# Mutating a minibinder against a bacterial GCN5-related N-acetyltransferase

The surface this binder covers on its target, a bacterial GCN5-related N-acetyltransferase, combines an N-terminal strand, hydrophobic side chains from other strands, and a helix bearing leucine, alanine and glutamates.

Target sequence: MYIRIAIDDDLNALATLFDEYRMCLGRESNLKDCKAFIQARLFENDSVIFLAFKSDVPVGFIQLFPSYSTILLKPLWYFDDLFVLEDYRGSGIATALVAKAKELADEAQVVAVRRDNIEGEGFLLI

Starting binder, 85 residues: GKLEIRNEVLRDKNGKILVQLPFIANEGVKTMTKEELRKKLEEFIASGSKEPENIYVMFRPKSKEEREKYIKEHRELAEEILAQQ

Predicted complex (target, then binder):
Amino acid sequence: MYIRIAIDDDLNALATLFDEYRMCLGRESNLKDCKAFIQARLFENDSVIFLAFKSDVPVGFIQLFPSYSTILLKPLWYFDDLFVLEDYRGSGIATALVAKAKELADEAQVVAVRRDNIEGEGFLLI
Amino acid sequence: GKLEIRNEVLRDKNGKILVQLPFIANEGVKTMTKEELRKKLEEFIASGSKEPENIYVMFRPKSKEEREKYIKEHRELAEEILAQQ
């Protein structure tokens, strides 16, 4: 298993994974809009996406967005988008993706948070 | 003070990714020197890893011109070190 920051070459793989992610959450397939959304993120550099591979097959991702905290009076990293293809779950890929997000935040000396699993009650530091 | 990440990708002659250099501009950090980057790259080379690595390059943001110069110079150093394989 190998994880790296997504680059422009990954557009089609990411579009497929985002489409699968959205469908798992109850949305209809919309590969065209997934591709356009990701292309904008890569062009603007306004998110960071880590892409996980198993045997050179893209199998999951985590996405982080820069945000701001009024309480801390500081920028922070927000992540909520984490996904692994169903056939590859249970092998530590999601845990490894979160660890990469934490590694980046630690290196950047930026607070990173994700949504509390109890819908919107707060944010958890990672 | 916007937190920015500029990911620079270094490839071999066949286009395969060797390393990723995420340059992270943050006002609250110490700028990584060329010597520090060289040591990280030498450690990566010595590890014998066949998988590319993220080598995070922290620096204090400067003018747009000085930012580009910093990124260019550190990318060029990394290219030189990797080519000496």

All structures and effects described here come from computational prediction, and real binding may differ. Each mutant is built on the best design so far, the incumbent, and compared with it.

## Y56F

For the Y56F mutant, binding probably deteriorates sharply. Binder Tyr56, in a loop, rests against target helix residues Glu103, Leu104 and Glu107, but with phenylalanine the binder cannot be placed reliably. Only a hydroxyl is removed, so it may suit this partly charged patch, although no hydrogen bond to the target is evident.

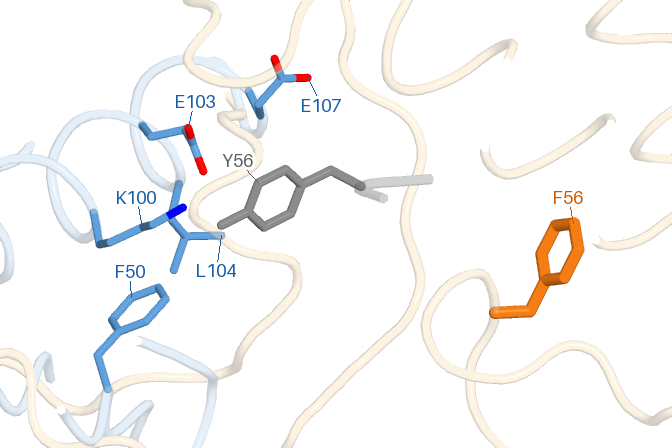
Y56F laid onto the earlier pose, with the old side chain gray, the new one orange, and target residues including Glu103, Leu104 and Glu107 blue. Throughout, dashed lines are the polar contacts of just the one model drawn; some don't hold up in repeat predictions, and the text doesn't count them.

## I5M/I24N/N54W

Status of I5M/I24N/N54W: predicted affinity falls far below the incumbent's. All three binder strand positions only graze the target: Ile5 near Val48, Ile24 near Leu104, and Asn54 near Phe50. The mutant has no dependable pose. Losing two branched, strand-favoring residues or adding a bulky ring could each be responsible.

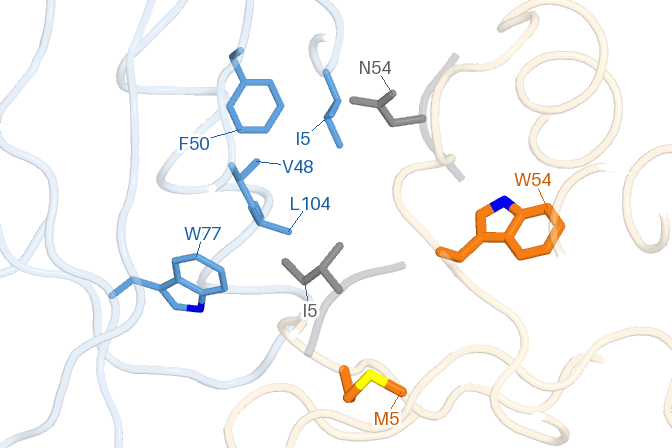
I5M and N54W laid onto the earlier pose, near target Val48, Phe50 and Trp77.

## R11E/V29I/Y56W

Binding after R11E/V29I/Y56W is predicted to weaken greatly. Binder Arg11 forms a salt bridge with target Asp9, which glutamate would turn into repulsion. Binder Val29, against target Gln109, and Tyr56, against the helix, also grow larger. With the pose uncertain, no single cause stands out.

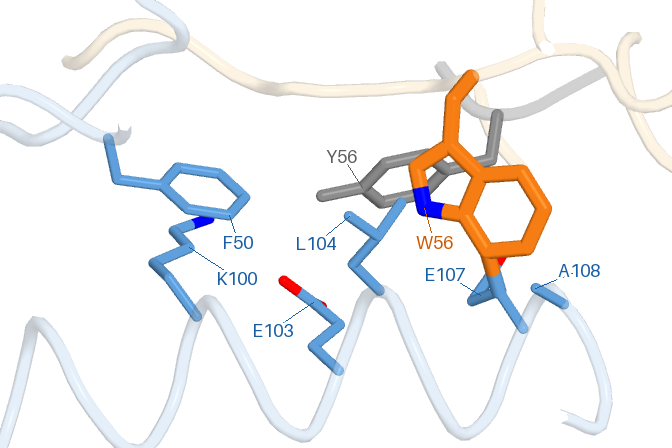
Y56W beside target Glu103, Leu104 and Glu107.

## E51H

For the E51H mutant, binding probably improves. Binder loop residue 51 lies against target Tyr2 both before and after. The contact alone does not explain the gain, but a mostly neutral ring may suit an aromatic neighbor better than a carboxylate does. E51H is carried forward.

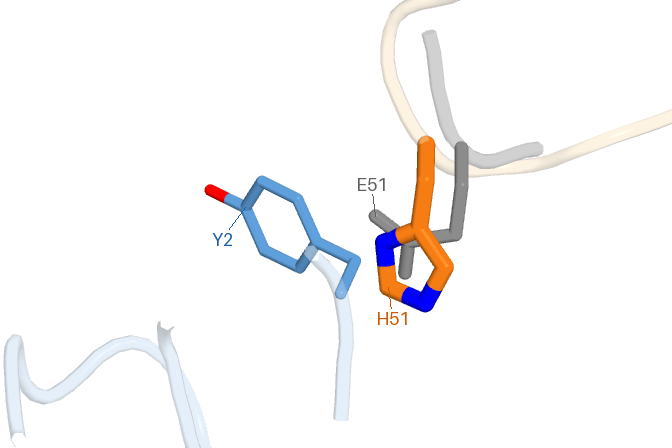
E51H beside target Tyr2.

## N26D/N54D/M58D

Status of N26D/N54D/M58D: expected affinity drops steeply, and no credible pose emerges. In the incumbent, binder Asn26 hydrogen-bonds to the backbone of target Ala108, Asn54 skims target Ile5 and Phe50, and Met58 leans on target Glu107 and Ala108. Aspartates plausibly fit poorly beside such nonpolar and acidic groups.

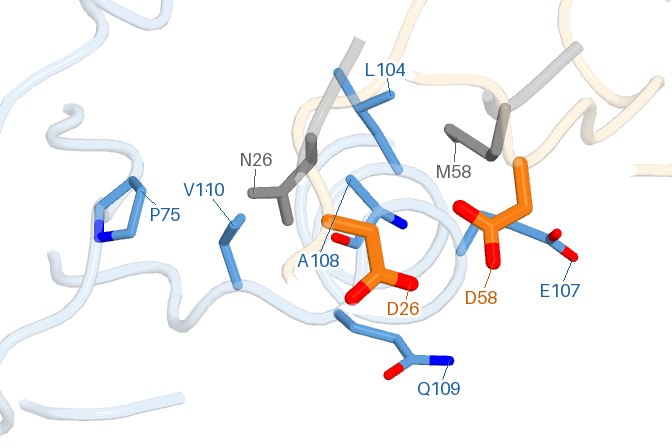
N26D and M58D laid onto the earlier pose, near target Glu107, Ala108 and Val110.

## V9I/M58E

Binding after V9I/M58E is modelled as much weaker. Binder Ile9 settles against target Ile7, which valine only brushes. Binder Glu58, however, replaces methionine's packing with a negative charge close to target Glu107. Repulsion is the likelier cause, though neither mutation is tested alone.

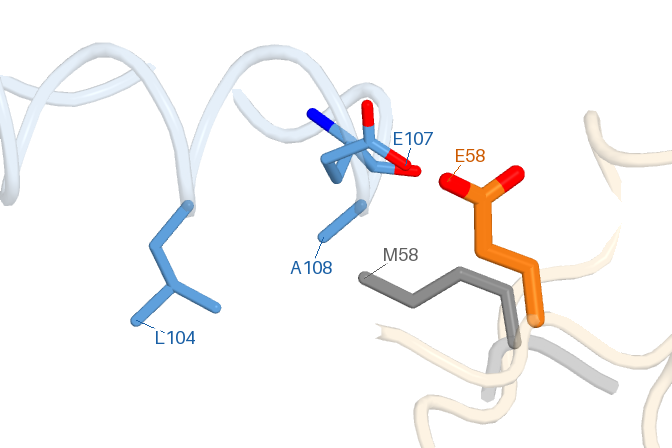
M58E beside target Leu104, Glu107 and Ala108.

## N26Y/M58I

For the N26Y/M58I mutant, binding probably strengthens. Binder residue 26, on the second strand, trades its hydrogen bond to target Ala108 for packing against target Pro75 and Val110, nonpolar partners well suited to a ring. Binder Ile58 keeps contact with target Glu107 but not Ala108, and binder Lys40 gains a salt bridge to Glu107. The mutations share the credit, and both are carried forward.

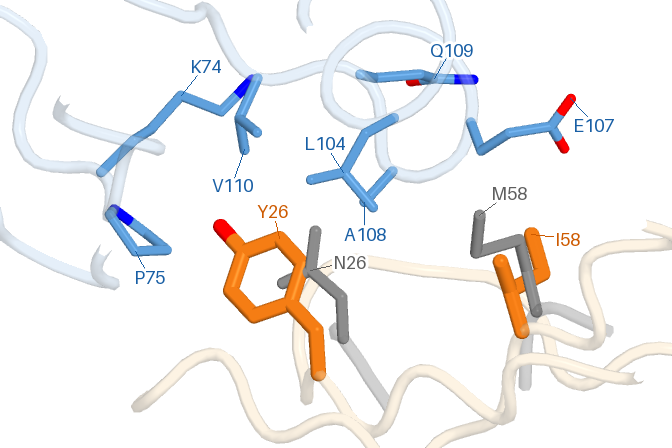
N26Y and M58I with target Pro75, Glu107, Ala108 and Val110.

## I5M/Q20L

Status of I5M/Q20L: predicted affinity is greatly diminished. Binder Met5 keeps isoleucine's contact with target Val48 and gains a backbone hydrogen bond to target Asn45, but leaves target Trp77. Binder Leu20 still touches target Arg4 and Ile5, yet cannot make glutamine's hydrogen bond to the target Ile5 backbone. These losses apparently outweigh the new contacts.

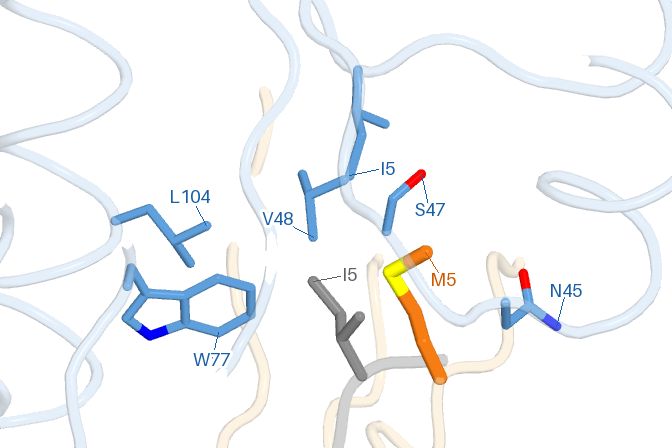
I5M among target Asn45, Val48 and Trp77.

## I58P

Binding after I58P is predicted to deteriorate substantially. Isoleucine on the binder's fourth strand presses against target Glu107, whereas proline scarcely reaches it, and binder Leu3 loses target Leu76. In this incumbent, the lost packing may go uncompensated.

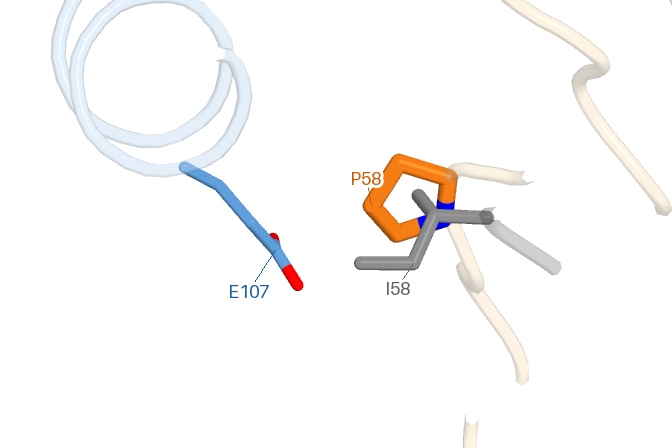
I58P near target Glu107, with the old binder laid onto the new pose.

## V9F

For the V9F mutant, binding probably weakens severely. Binder Val9, on the first strand, lightly touches target Ile7, and phenylalanine leaves the pose unresolved. Since isoleucine could pack here, the larger, rigid ring may exceed the available room.

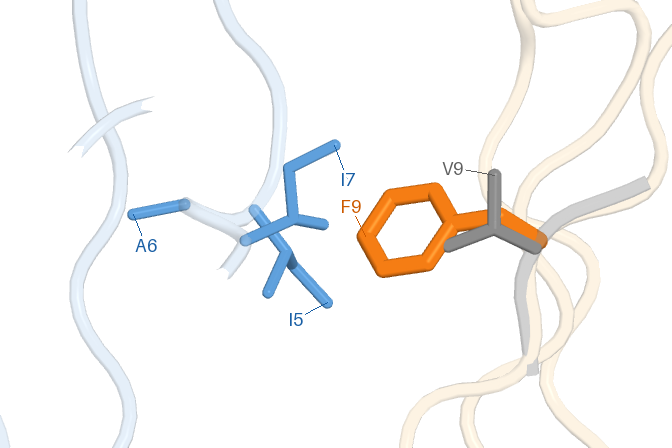
V9F laid onto the earlier pose, near target Ile5, Ala6 and Ile7.

## K2S/P22I/N54I

Status of K2S/P22I/N54I: predicted affinity stays about level. Binder Ile54 reaches target Arg4, Ile5 and Phe50, where asparagine packs only against Ile5. Binder Ile22 retains proline's contact with target Ile5, while Ser2 loses lysine's faint touch on target Tyr68. Losses elsewhere, including contacts with target Val48 and Ala108, may cancel the gain. The incumbent stays.

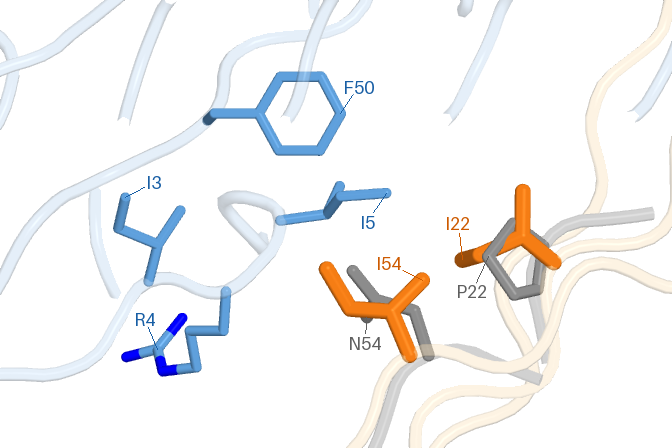
N54I and P22I with target Arg4, Ile5 and Phe50.

## K2F/L3M/Q20K

Binding after K2F/L3M/Q20K is expected to be far weaker, and the binder shifts position. Binder Phe2 gains packing on target Pro66 and Tyr68, but residue 3 leaves target Pro75, Leu76 and Trp77 for Ser47, Val48 and Pro66. Binder Lys20 gives up glutamine's hydrogen bond and pairs with target Asp9, which binder Arg11 loses. New contacts seem a poor exchange for the established ones.

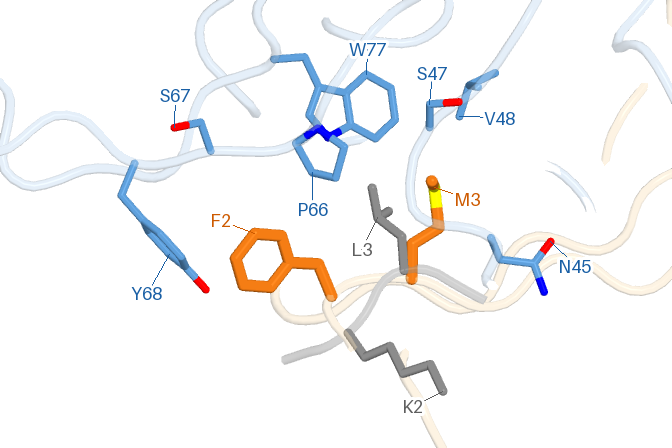
L3M and K2F near target Val48, Pro66, Tyr68 and Trp77, with the old binder laid onto the new pose.

## I24T/Y26K

For the I24T/Y26K mutant, binding probably declines steeply, with no trustworthy pose. Binder Ile24 sits just within reach of target Leu104 and Ala108, and Tyr26 covers target Pro75 and Val110. Threonine and lysine offer these partners less nonpolar surface, and lysine also brings a charge near target Lys74.

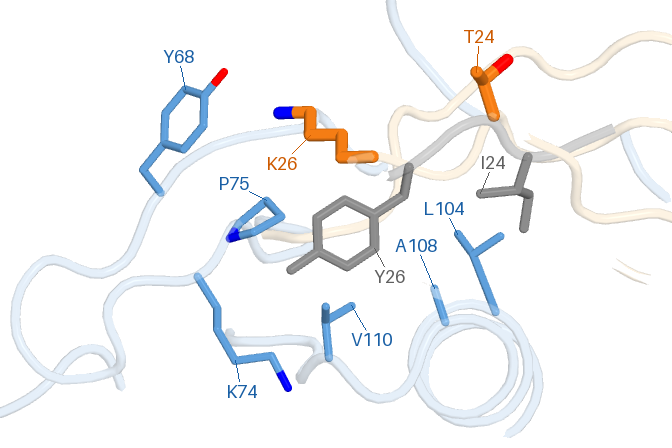
I24T and Y26K laid onto the earlier pose, near target Lys74, Pro75, Leu104 and Val110.

## L3Q/I5A/R11I

Status of L3Q/I5A/R11I: computed affinity is far lower, and the binder's placement becomes uncertain. Binder Leu3 and Ile5, which both contact target Trp77, become polar and small respectively, while Ile11 cannot form a salt bridge with target Asp9. Any of these losses could matter.

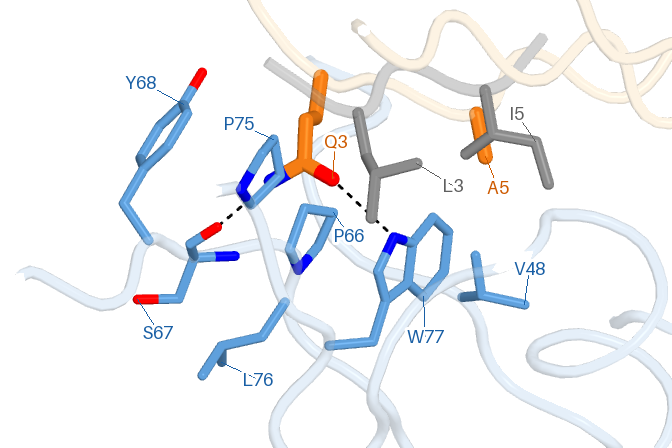
L3Q and I5A near target Val48, Pro75 and Trp77.

## K2S/N54I/I58P

Binding after K2S/N54I/I58P is predicted to improve. Binder Ile54 again extends its packing from target Ile5 to Arg4 and Phe50. Binder Ser2, like the lysine before it, only grazes target Tyr68, and Pro58 retreats from target Glu107. Binder Ile24 now packs against Glu107, and binder Ile5 gains target Leu104 and a backbone hydrogen bond to Asn45, although its Val48 contact and the binder's Lys40 salt bridge disappear.

I58P alone is predicted to harm binding, and the other two mutations give no gain alongside P22I, so the benefit seems to depend on the combination. All three are carried forward.

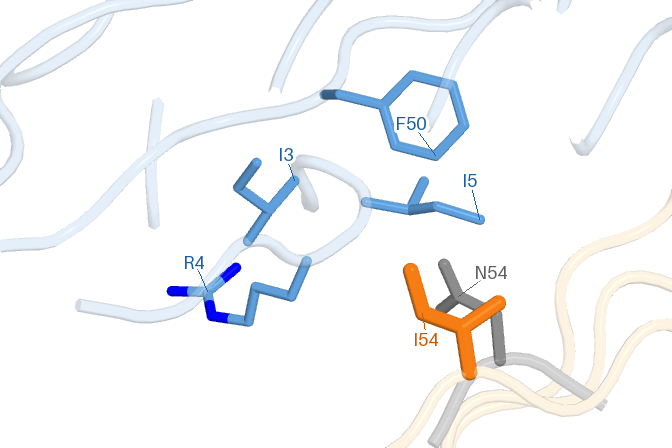
N54I against target Arg4, Ile5 and Phe50.

## N7F/I54W/Y56M

For the N7F/I54W/Y56M mutant, binding probably deteriorates greatly, and no reliable pose remains. Binder Asn7 and Ile54 both touch target Ile5, so two large rings may crowd it. Methionine also removes binder Tyr56's ring and hydroxyl from the target helix.

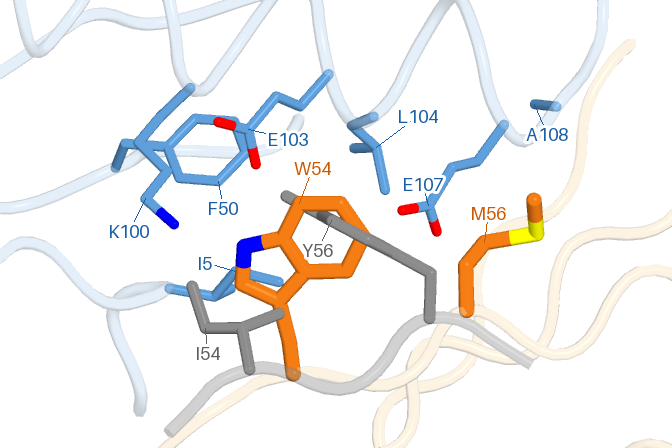
I54W and Y56M with target Ile5, Phe50, Leu104 and Glu107.

## I17E/I54F

Status of I17E/I54F: predicted affinity is much reduced. Binder loop residue Ile17 and strand residue Ile54 both lie against target Arg4. Glutamate could in principle pair with that arginine, but the mutant finds no convincing pose. Lost nonpolar packing at 17 or excess bulk at 54 may be the reason.

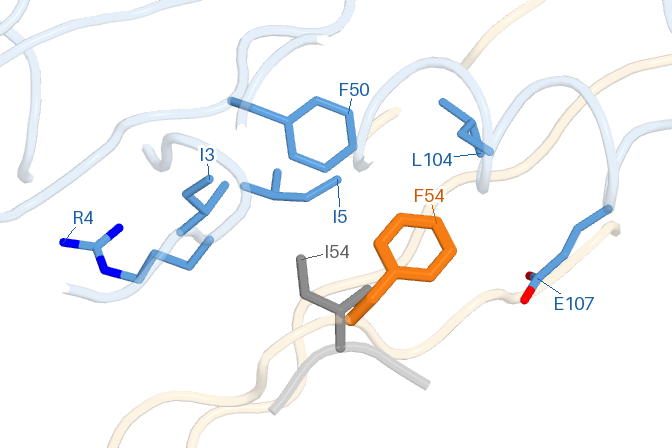
I54F near target Arg4, Ile5 and Phe50.

## I17Y/Q20E/I54F

Binding after I17Y/Q20E/I54F is expected to fall markedly, again without a settled pose. Rings replace both binder isoleucines against target Arg4, and binder Glu20 lacks the side-chain donor with which glutamine can hydrogen-bond to the target Ile5 backbone. Their separate effects are unknown.

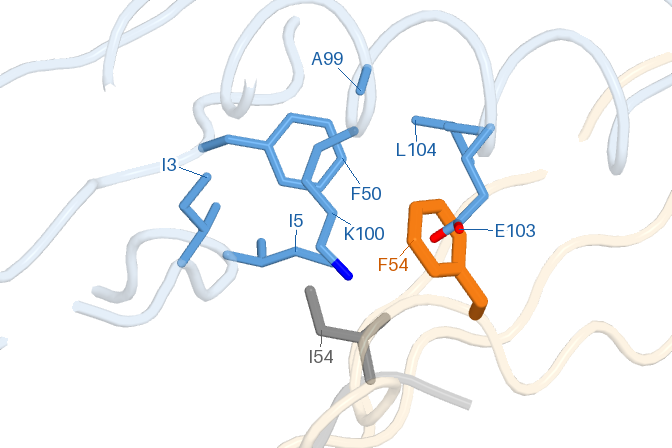
I54F laid onto the earlier pose, near target Ile3, Ile5 and Phe50.

## What this target wants

The best design carries K2S/N26Y/E51H/N54I/M58P relative to the start. It is predicted to bind far better, with a confidently modelled interface.

Final binder: GSLEIRNEVLRDKNGKILVQLPFIAYEGVKTMTKEELRKKLEEFIASGSKHPEIIYVPFRPKSKEEREKYIKEHRELAEEILAQQ

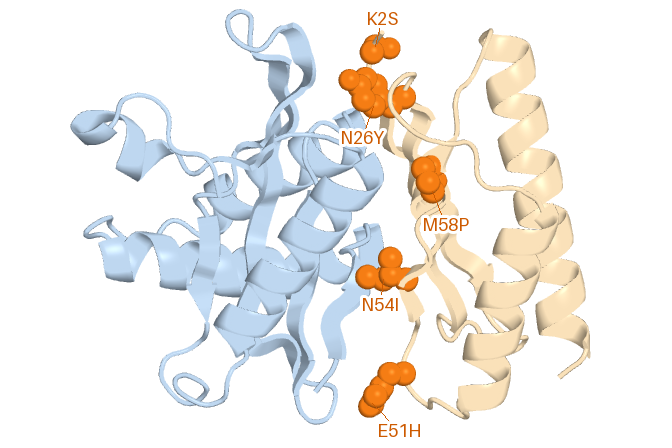
The final complex, with the target pale blue, the binder pale orange and mutated side chains as orange spheres.

Along the target's N-terminal stretch, the predictions favor binder His51 against Tyr2, and binder Ile17 and Ile54 against Arg4, with Ile54 also reaching target Ile5 and Phe50. They favor keeping two polar links, binder Gln20 to the target Ile5 backbone and binder Arg11 to target Asp9.

Elsewhere, the preferred side chains are largely hydrophobic: binder Leu3 and Ile5 on target Trp77, Tyr26 on target Pro75, and Ile24 and Tyr56 on the helix around target Leu104. Of these, only Tyr56 is tested alone, and even losing its hydroxyl is costly.

The predictions argue against phenylalanine at binder position 9 and, less directly because other mutations accompany them, against aromatics at 54 and acids at 58, beside target Glu107. Proline at 58 is favored only together with Ser2 and Ile54, so such mutations are best judged as a set.